Biochemist: The target is the DUF4406 domain-containing protein from Ileibacterium valens.

Target sequence: MNDSIKTNSYKQEGRSMKKNSMVYVASPLRGDIEGNLEKAKDYCRFVSFLGYIPICPHLFFTTFLNDEIEEERNRGICFGLNLLKKCEEIWVFGEQISEGMKEEIKLAEILDLPIQYFPEINREFVESIYELISR

Starting antibody Fv, numbered sequentially along each chain: VH: DVQLQQSGAELVRPGASVKLSCKASGYDFTYFWVHWVKQTPVHGLEWIGAIYPYDGKTAYSQKFKGKATKTADKSSSTAYMELRSLTSEDSAVYYCTITIPGLDALFYWGQGTLVTVSS VL: DIVMTQSPKSMSMSVGERVTLSCKASENIDNYLSWYQQKPEQSPKLLIYGASNRFTGVPDRFTGSGSATDFTLTLSSVQAEDLADYYCGQFFSDPITFGAGTKLELK

In silico complex, binder last:
Amino acid sequence: MNDSIKTNSYKQEGRSMKKNSMVYVASPLRGDIEGNLEKAKDYCRFVSFLGYIPICPHLFFTTFLNDEIEEERNRGICFGLNLLKKCEEIWVFGEQISEGMKEEIKLAEILDLPIQYFPEINREFVESIYELISR
Amino acid sequence: DVQLQQSGAELVRPGASVKLSCKASGYDFTYFWVHWVKQTPVHGLEWIGAIYPYDGKTAYSQKFKGKATKTADKSSSTAYMELRSLTSEDSAVYYCTITIPGLDALFYWGQGTLVTVSS
Amino acid sequence: DIVMTQSPKSMSMSVGERVTLSCKASENIDNYLSWYQQKPEQSPKLLIYGASNRFTGVPDRFTGSGSATDFTLTLSSVQAEDLADYYCGQFFSDPITFGAGTKLELK
Repeated sequence: MNDSIKTNSYKQEGRSMKKNSMVYVASPLRGDIEGNLEKAKDYCRFVSFLGYIPICPHLFFTTFLNDEIEEERNRGICFGLNLLKKCEEIWVFGEQISEGMKEEIKLAEILDLPIQYFPEINREFVESIYELISR
Repeated sequence: DVQLQQSGAELVRPGASVKLSCKASGYDFTYFWVHWVKQTPVHGLEWIGAIYPYDGKTAYSQKFKGKATKTADKSSSTAYMELRSLTSEDSAVYYCTITIPGLDALFYWGQGTLVTVSS
Repeated sequence: DIVMTQSPKSMSMSVGERVTLSCKASENIDNYLSWYQQKPEQSPKLLIYGASNRFTGVPDRFTGSGSATDFTLTLSSVQAEDLADYYCGQFFSDPITFGAGTKLELK
């Protein structure tokens, strides 16, 4: 395998994902929980505008599982890890990599799942991209 | 407004090196891949490679690996490409152009830099 | 490498004519095809991405179509300002590759 496919490729694995592929969205939660959930929504909007299905466990499961209840937290974690196994790639947003994100990245490495790193993007940028591509 | 301002034309001798620049404005430099494309009458548009300024990840066409080296300077919002061991085959217009990760088109292009290699 | 073959190499037209340009890929590239316009002494400009989506600011007379290996760019009514070279490019796999172009000339 030449280096353009594995180490120096523009495309992960040397080729594009198909549209409607599932992308695992990894982003912080701890700290400013409300602010981090709003950012996660923006990341998911970004992924969706590109034609992929965003899978963001902490954004999704916190709507009906209480993270403060140990049993419910463990259930959400278990569900998230199983969803990661079914995704085509993991996309990691933000410069601060939390301990939870490190575990997601570690599992992705074990699964040989492509990992892409993104800066913390904001709502204004996401909407500007939508305007460029949706006209 | 998004702009990519490229460095001026270069007249260089065979065997020399040249470093081209592409200064970005009107957007956050770390959000976009910067691509480099060569244009000649004989071969048309040829993709050289790309760099992602956020994390420094690079990609090269196999044809240009070893010929071209790409870097990015976040503090000046400028991408660079150095072409080494120049020959007449390297005479071309070189464009920088950008897209975001996950989009599959080159959205904005610089004005191009003409490189002429002659004795 | 995926080879992109464009036809015709050139064509002459009058204002108001309908023009169809062809781009064929040597392998299935799904819809990862883009079209670019290059006017004399200018840089390329994106017209169409994802085979059929117009980039912002591109006039409605430009229509992209096709999938897999066969793609077309149609100008429904050519205007004087459309005099340019037109390139297709694939973004399915590395290296990114382009067609040789079609030159559109005014009669």

Structural biologist: All structures and binding outcomes here are computed predictions, not assay measurements.

Biochemist: Heavy-chain L103, in CDR-H3, rests against target L50. Does L103F give better affinity?

Structural biologist: Yes, predicted affinity improves, making this the best design so far. The ring keeps L50 and also reaches target I133, probably covering that hydrophobic patch more fully. The pose shifts, and heavy-chain W33, H35 and W47 leave target Y10.

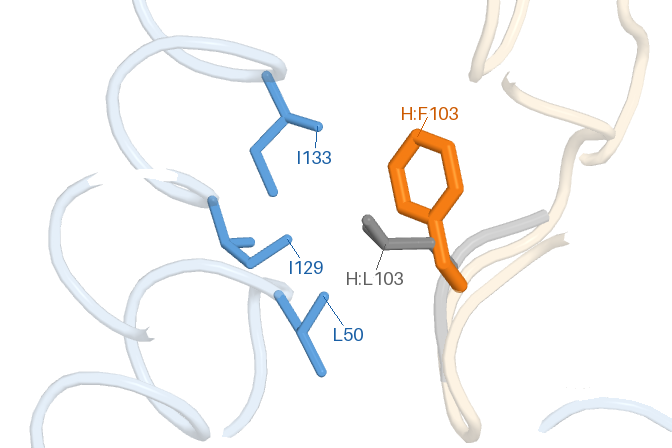
Heavy-chain L103F near target L50, I129 and I133, with the old side chain gray, the new one orange and target residues blue. Dashes in these pictures mark polar contacts in a single prediction; some don't hold up in repeat predictions, and the text doesn't count them.

Biochemist: In CDR-H2, heavy-chain Y52 hydrogen-bonds to the target's Y117 backbone, while T58 makes no steady contact. Does Y52F/T58L help or hurt?

Structural biologist: It hurts badly in the prediction, leaving no reliable pose. Losing the hydroxyl could matter, but this mutant cannot separate the two substitutions.

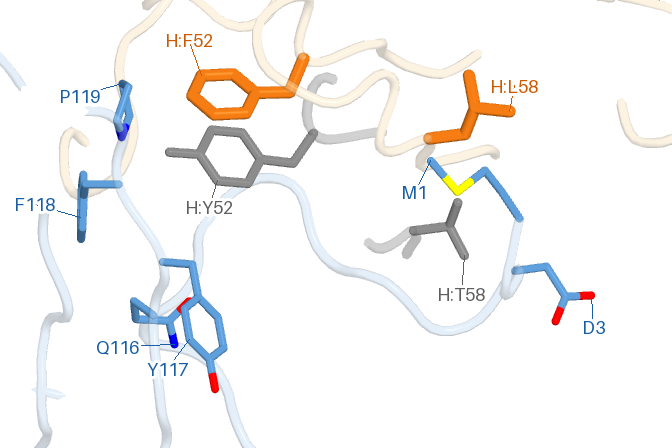
Heavy-chain Y52F/T58L near target Q116 through P119.

Biochemist: Light-chain framework residue Y49 touches target I133 and hydrogen-bonds to its backbone, and F55 in CDR-L2 meets target L132. Would Y49E/F55W disrupt binding?

Structural biologist: Yes, predicted binding is severely disrupted, with no dependable pose. A carboxylate may suit this hydrophobic helix end poorly, or tryptophan may crowd it.

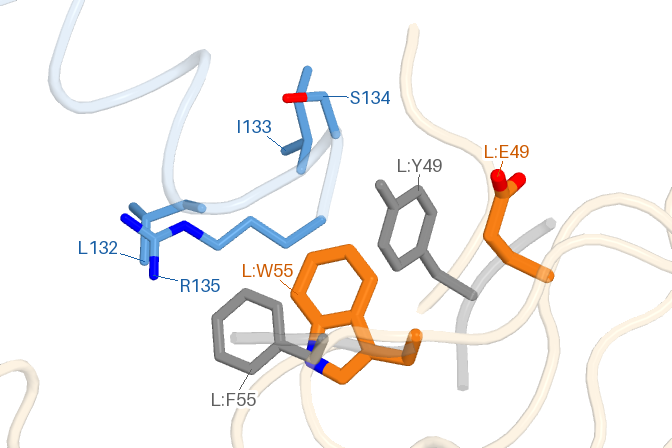
Light-chain Y49E/F55W beside target L132 through R135.

Biochemist: Heavy-chain Y54, in CDR-H2, lies against target E95, Y117, F118 and P119 and hydrogen-bonds to the F118 backbone. Does Y54L strengthen or weaken the complex?

Structural biologist: It greatly weakens the modelled complex, and the placement becomes uncertain. Leucine lacks both the flat ring and the hydroxyl that seem to anchor this loop on the target's strand.

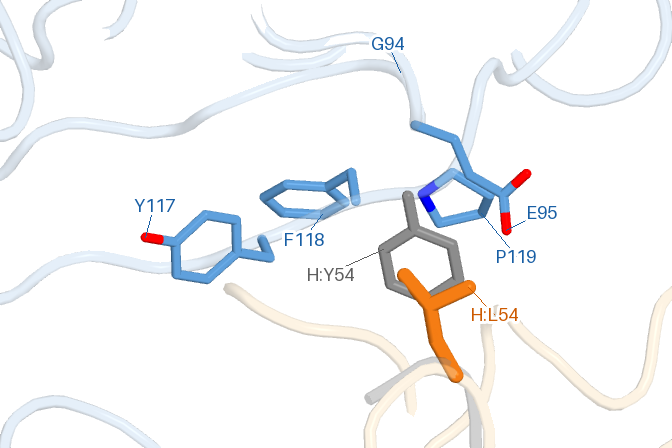
Heavy-chain Y54L, overlaid on the earlier pose, near target E95 and Y117 through P119.

Biochemist: Heavy-chain Y31, in CDR-H1, contacts target P119, I121 and F125 and hydrogen-bonds to the E120 backbone. Does changing both tyrosines, in Y31D/Y54D, improve complementarity?

Structural biologist: No, predicted binding is far worse, without a credible pose. Two rings give way to negative charges near target E95 and E120, so lost packing and repulsion may both contribute.

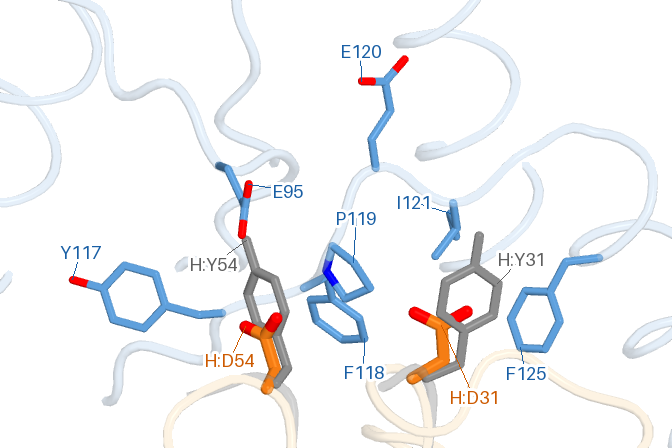
Heavy-chain Y31D/Y54D, overlaid on the earlier pose, near target E95, F118, E120 and F125.

Biochemist: Heavy-chain T58 has no stable target partner. Does T58G raise affinity?

Structural biologist: No, computed affinity falls. Glycine makes no steady contact either. As the pose shifts, heavy-chain Y54 gains a hydrogen bond to the target's G94 backbone and light-chain Y32 loses target K19. The contacts offer no clear explanation, though glycine might loosen CDR-H2.

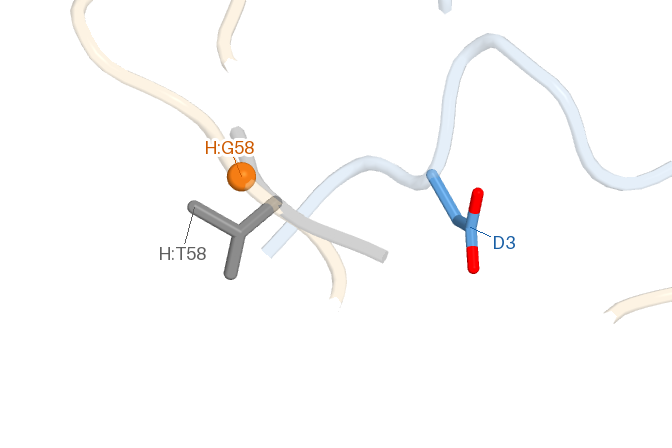
Heavy-chain T58G with target D3.

Biochemist: Does heavy-chain Y52Q, replacing the tyrosine bonded to target Y117, help or hurt?

Structural biologist: It is predicted to hurt. Glutamine finds no steady partner, and in the shifted pose light-chain T56 loses target L132 and light-chain Y32 loses its hydrogen bond to the target's own Y52. Those distant losses may contribute.

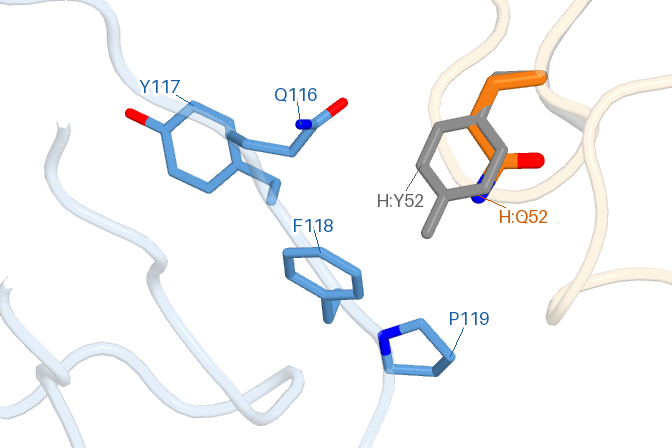
Heavy-chain Y52Q near target Q116 through P119.

Biochemist: Heavy-chain P101, in CDR-H3, sits against target Q116 and F118, neighboring Y54's patch. Would heavy-chain Y54L/P101I disrupt binding?

Structural biologist: Yes, severely, and the prediction yields no trustworthy pose. Y54L does that alone, so we learn only that isoleucine fails to rescue it.

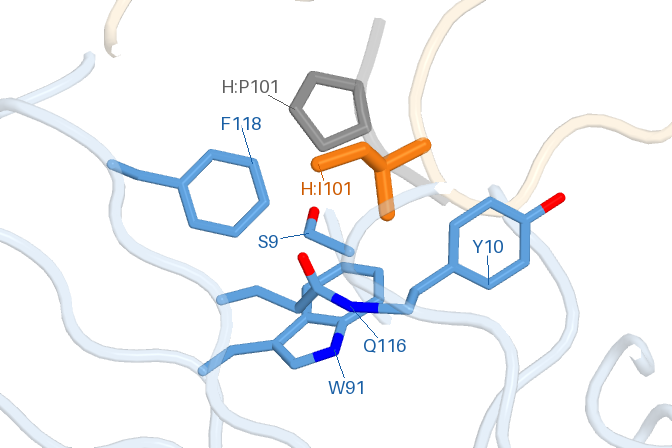
Heavy-chain P101I near target W91, Q116 and F118.

Biochemist: Heavy-chain Y31S/Y54D replaces both tyrosines around target P119, this time adding only one charge. Is the complex stronger or weaker?

Structural biologist: Far weaker in the prediction, again without a reliable pose. A charge at heavy-chain position 31 is therefore unnecessary for the collapse, and losing the rings may be enough.

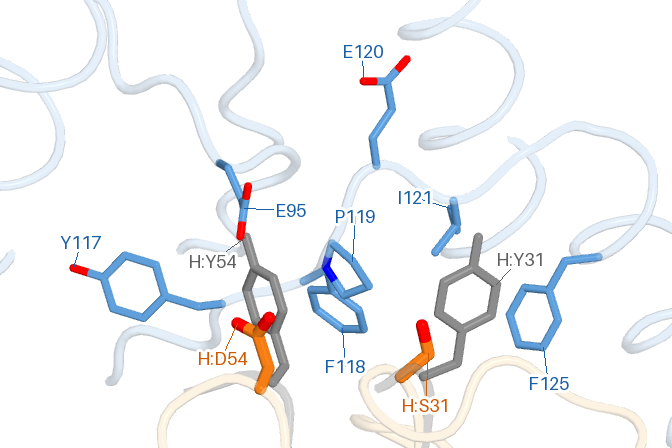
Heavy-chain Y31S/Y54D, overlaid on the earlier pose, near target Y117 through I121 and F125.

Biochemist: Heavy-chain Y52F alone removes the hydroxyl that bonds to target Y117. Does complementarity improve?

Structural biologist: No, modelled binding worsens sharply. Phenylalanine settles against target P119 and the pose shifts. Heavy-chain Y54 loses target Y117 and F118, including its backbone hydrogen bond, and bonds to target E95 instead. A ring without its hydroxyl seems to unsettle this region.

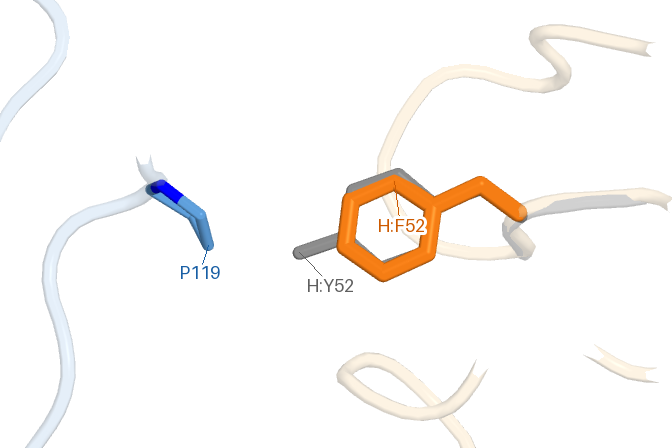
Heavy-chain Y52F by target P119, with the old binder overlaid on the new pose.

Biochemist: Light-chain S93, in CDR-L3, touches target R15. Does S93G give better affinity?

Structural biologist: No, predicted affinity is about equal, so the L103F mutant remains the best design so far. Glycine only grazes target G14, while heavy-chain W33, H35 and W47 regain target Y10. The serine appears dispensable.

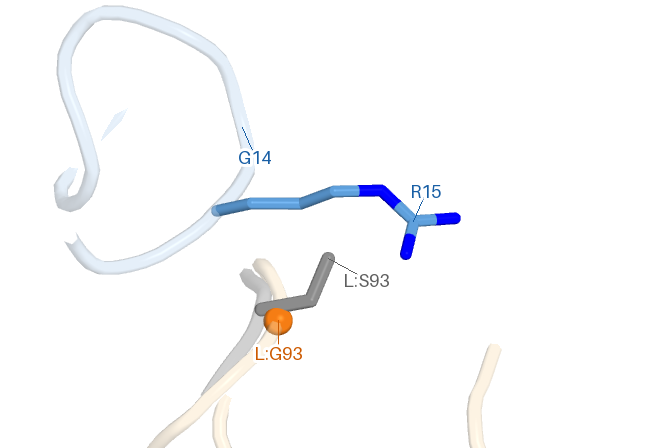
Light-chain S93G beside target G14 and R15.

Biochemist: Does heavy-chain Y52N, putting a short amide in place of the tyrosine bonded to target Y117, help or hurt?

Structural biologist: Neither, by prediction, and it is not kept. Asparagine just brushes Y117. Heavy-chain W33 and H35 regain target Y10, while heavy-chain F103 loses target L50. The tyrosine's hydrogen bond is apparently not essential: a small polar group may fit where longer glutamine or nonpolar phenylalanine fits poorly.

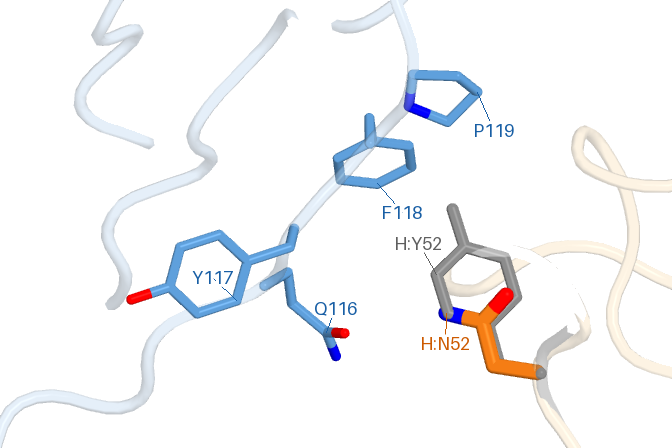
Heavy-chain Y52N near target Q116 through P119.

Biochemist: Heavy-chain Y31 spans target P119 through I121 and F125. Would Y31S alone disrupt binding?

Structural biologist: Yes, predicted binding drops steeply. Serine keeps only F125, and some light-chain contacts also go. It is probably too short to cover the hydrophobic patch or reach the target's E120 backbone.

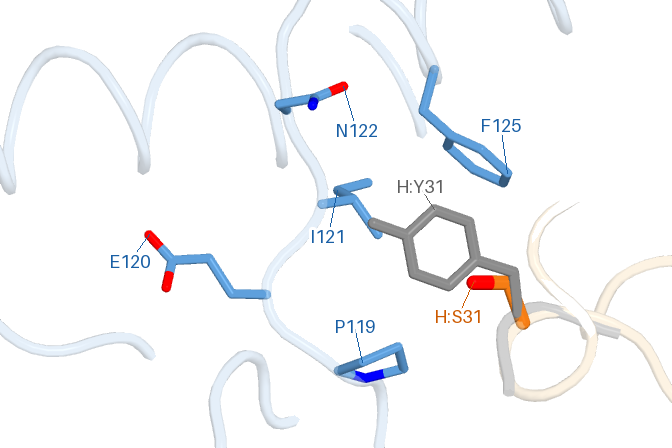
Heavy-chain Y31S near target P119 through N122 and F125.

Biochemist: Heavy-chain F103 contacts target L50 and I133, and light-chain F55 contacts target L132. Does F103L/F55L strengthen or weaken the complex?

Structural biologist: It weakens the computed complex. The pose shifts, yet both leucines keep those partners, perhaps covering them less fully. This undoes the earlier gain at heavy-chain position 103, so F55L cannot be judged separately.

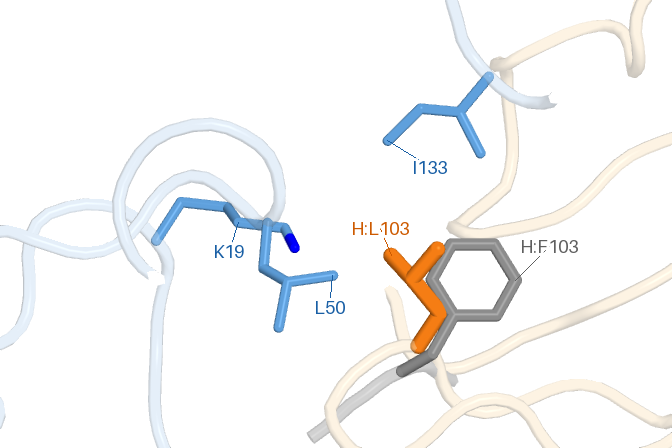
Heavy-chain F103L near target K19, L50 and I133.

Biochemist: Light-chain Y32, in CDR-L1, touches target S16, M17 and K19 and hydrogen-bonds to the target's M17 backbone and Y52. Light-chain T56, in CDR-L2, touches target L132, with a hydrogen bond between their backbones. Does Y32H/T56Y improve complementarity?

Structural biologist: Yes, predicted binding improves, and this becomes the best design so far. Histidine keeps only S16 and the M17 hydrogen bond. The new tyrosine keeps both L132 interactions and adds target E131. In the shifted pose, heavy-chain W33, H35 and W47 return to target Y10. Broader coverage of the helix end may help, but neither substitution can take sole credit.

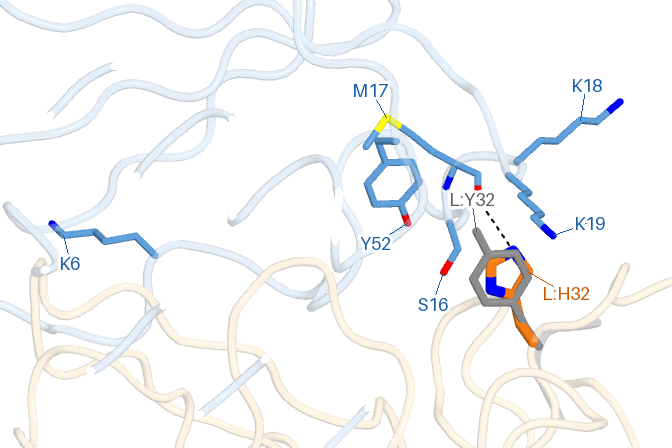
Light-chain Y32H near target S16 through K19 and Y52.

Biochemist: Heavy-chain P101 meets target Q116 and F118, and light-chain Y56 now covers target E131 and L132. Does P101V/Y56L give better affinity?

Structural biologist: No, predicted affinity is poorer. Valine keeps proline's partners, but leucine loses E131 and the backbone hydrogen bond, and light-chain I96 leaves target Y10. Reduced helix coverage or a more flexible CDR-H3 could be responsible.

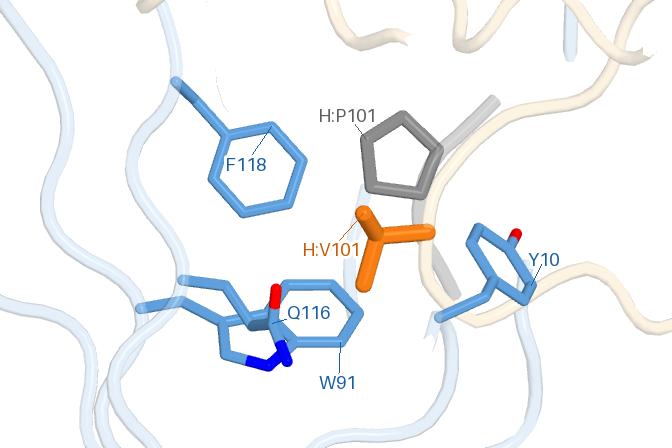
Heavy-chain P101V near target Y10, W91, Q116 and F118.

Biochemist: Heavy-chain Y52 still bonds to the target's Y117 backbone. With the new light chain, does Y52F help or hurt?

Structural biologist: It hurts greatly in this prediction too. Phenylalanine only skims target Y117 and P119, and heavy-chain P101 loses target Q116. A purely nonpolar ring again seems ill-suited beside that polar backbone.

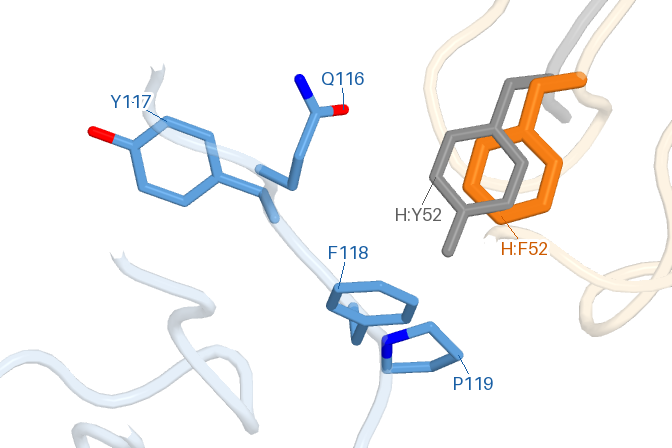
Heavy-chain Y52F beside target Q116 through P119.

Biochemist: Which design is best overall?

Structural biologist: The one carrying heavy-chain L103F and light-chain Y32H/T56Y. Its interface is confidently modelled, and its predicted binding is far better than the starting design's.

Final sequence: VH: DVQLQQSGAELVRPGASVKLSCKASGYDFTYFWVHWVKQTPVHGLEWIGAIYPYDGKTAYSQKFKGKATKTADKSSSTAYMELRSLTSEDSAVYYCTITIPGFDALFYWGQGTLVTVSS VL: DIVMTQSPKSMSMSVGERVTLSCKASENIDNHLSWYQQKPEQSPKLLIYGASNRFYGVPDRFTGSGSATDFTLTLSSVQAEDLADYYCGQFFSDPITFGAGTKLELK

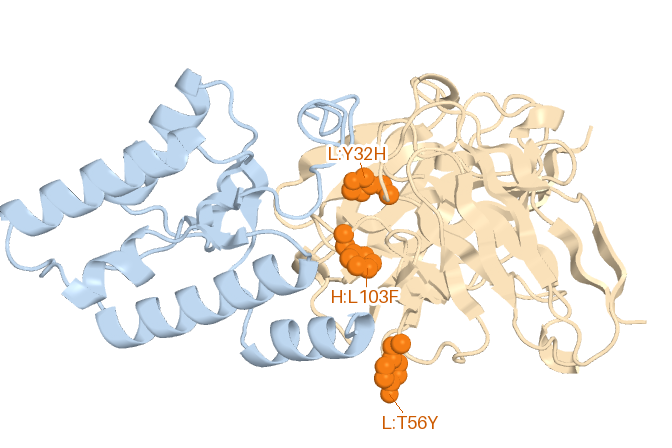
The final complex, with the target pale blue, the binder pale orange and side chains that differ from the start as orange spheres.

Biochemist: What does this target want from a binder?

Structural biologist: Along target Y117 through F125, the predictions favor tyrosines at heavy-chain positions 31 and 54, which combine ring packing with hydrogen bonds to the target's backbone. Heavy-chain position 52 accepts tyrosine or asparagine.

Around target L50 and E131 through I133, they favor aromatic coverage: heavy-chain F103, with light-chain Y49, F55 and Y56, although those three are never varied alone.

The target's N-terminal loop supplies further modelled contacts. Its Y10 nestles among heavy-chain W33, H35 and W47, its K11 and R15 form salt bridges with heavy-chain D104 and light-chain E27 respectively, and its M17 backbone bonds to light-chain H32.

The predictions argue against replacing heavy-chain Y31 or Y54 with smaller or acidic residues, against phenylalanine or glutamine at heavy-chain position 52, and against glycine at heavy-chain position 58, even though the threonine there makes no steady target contact.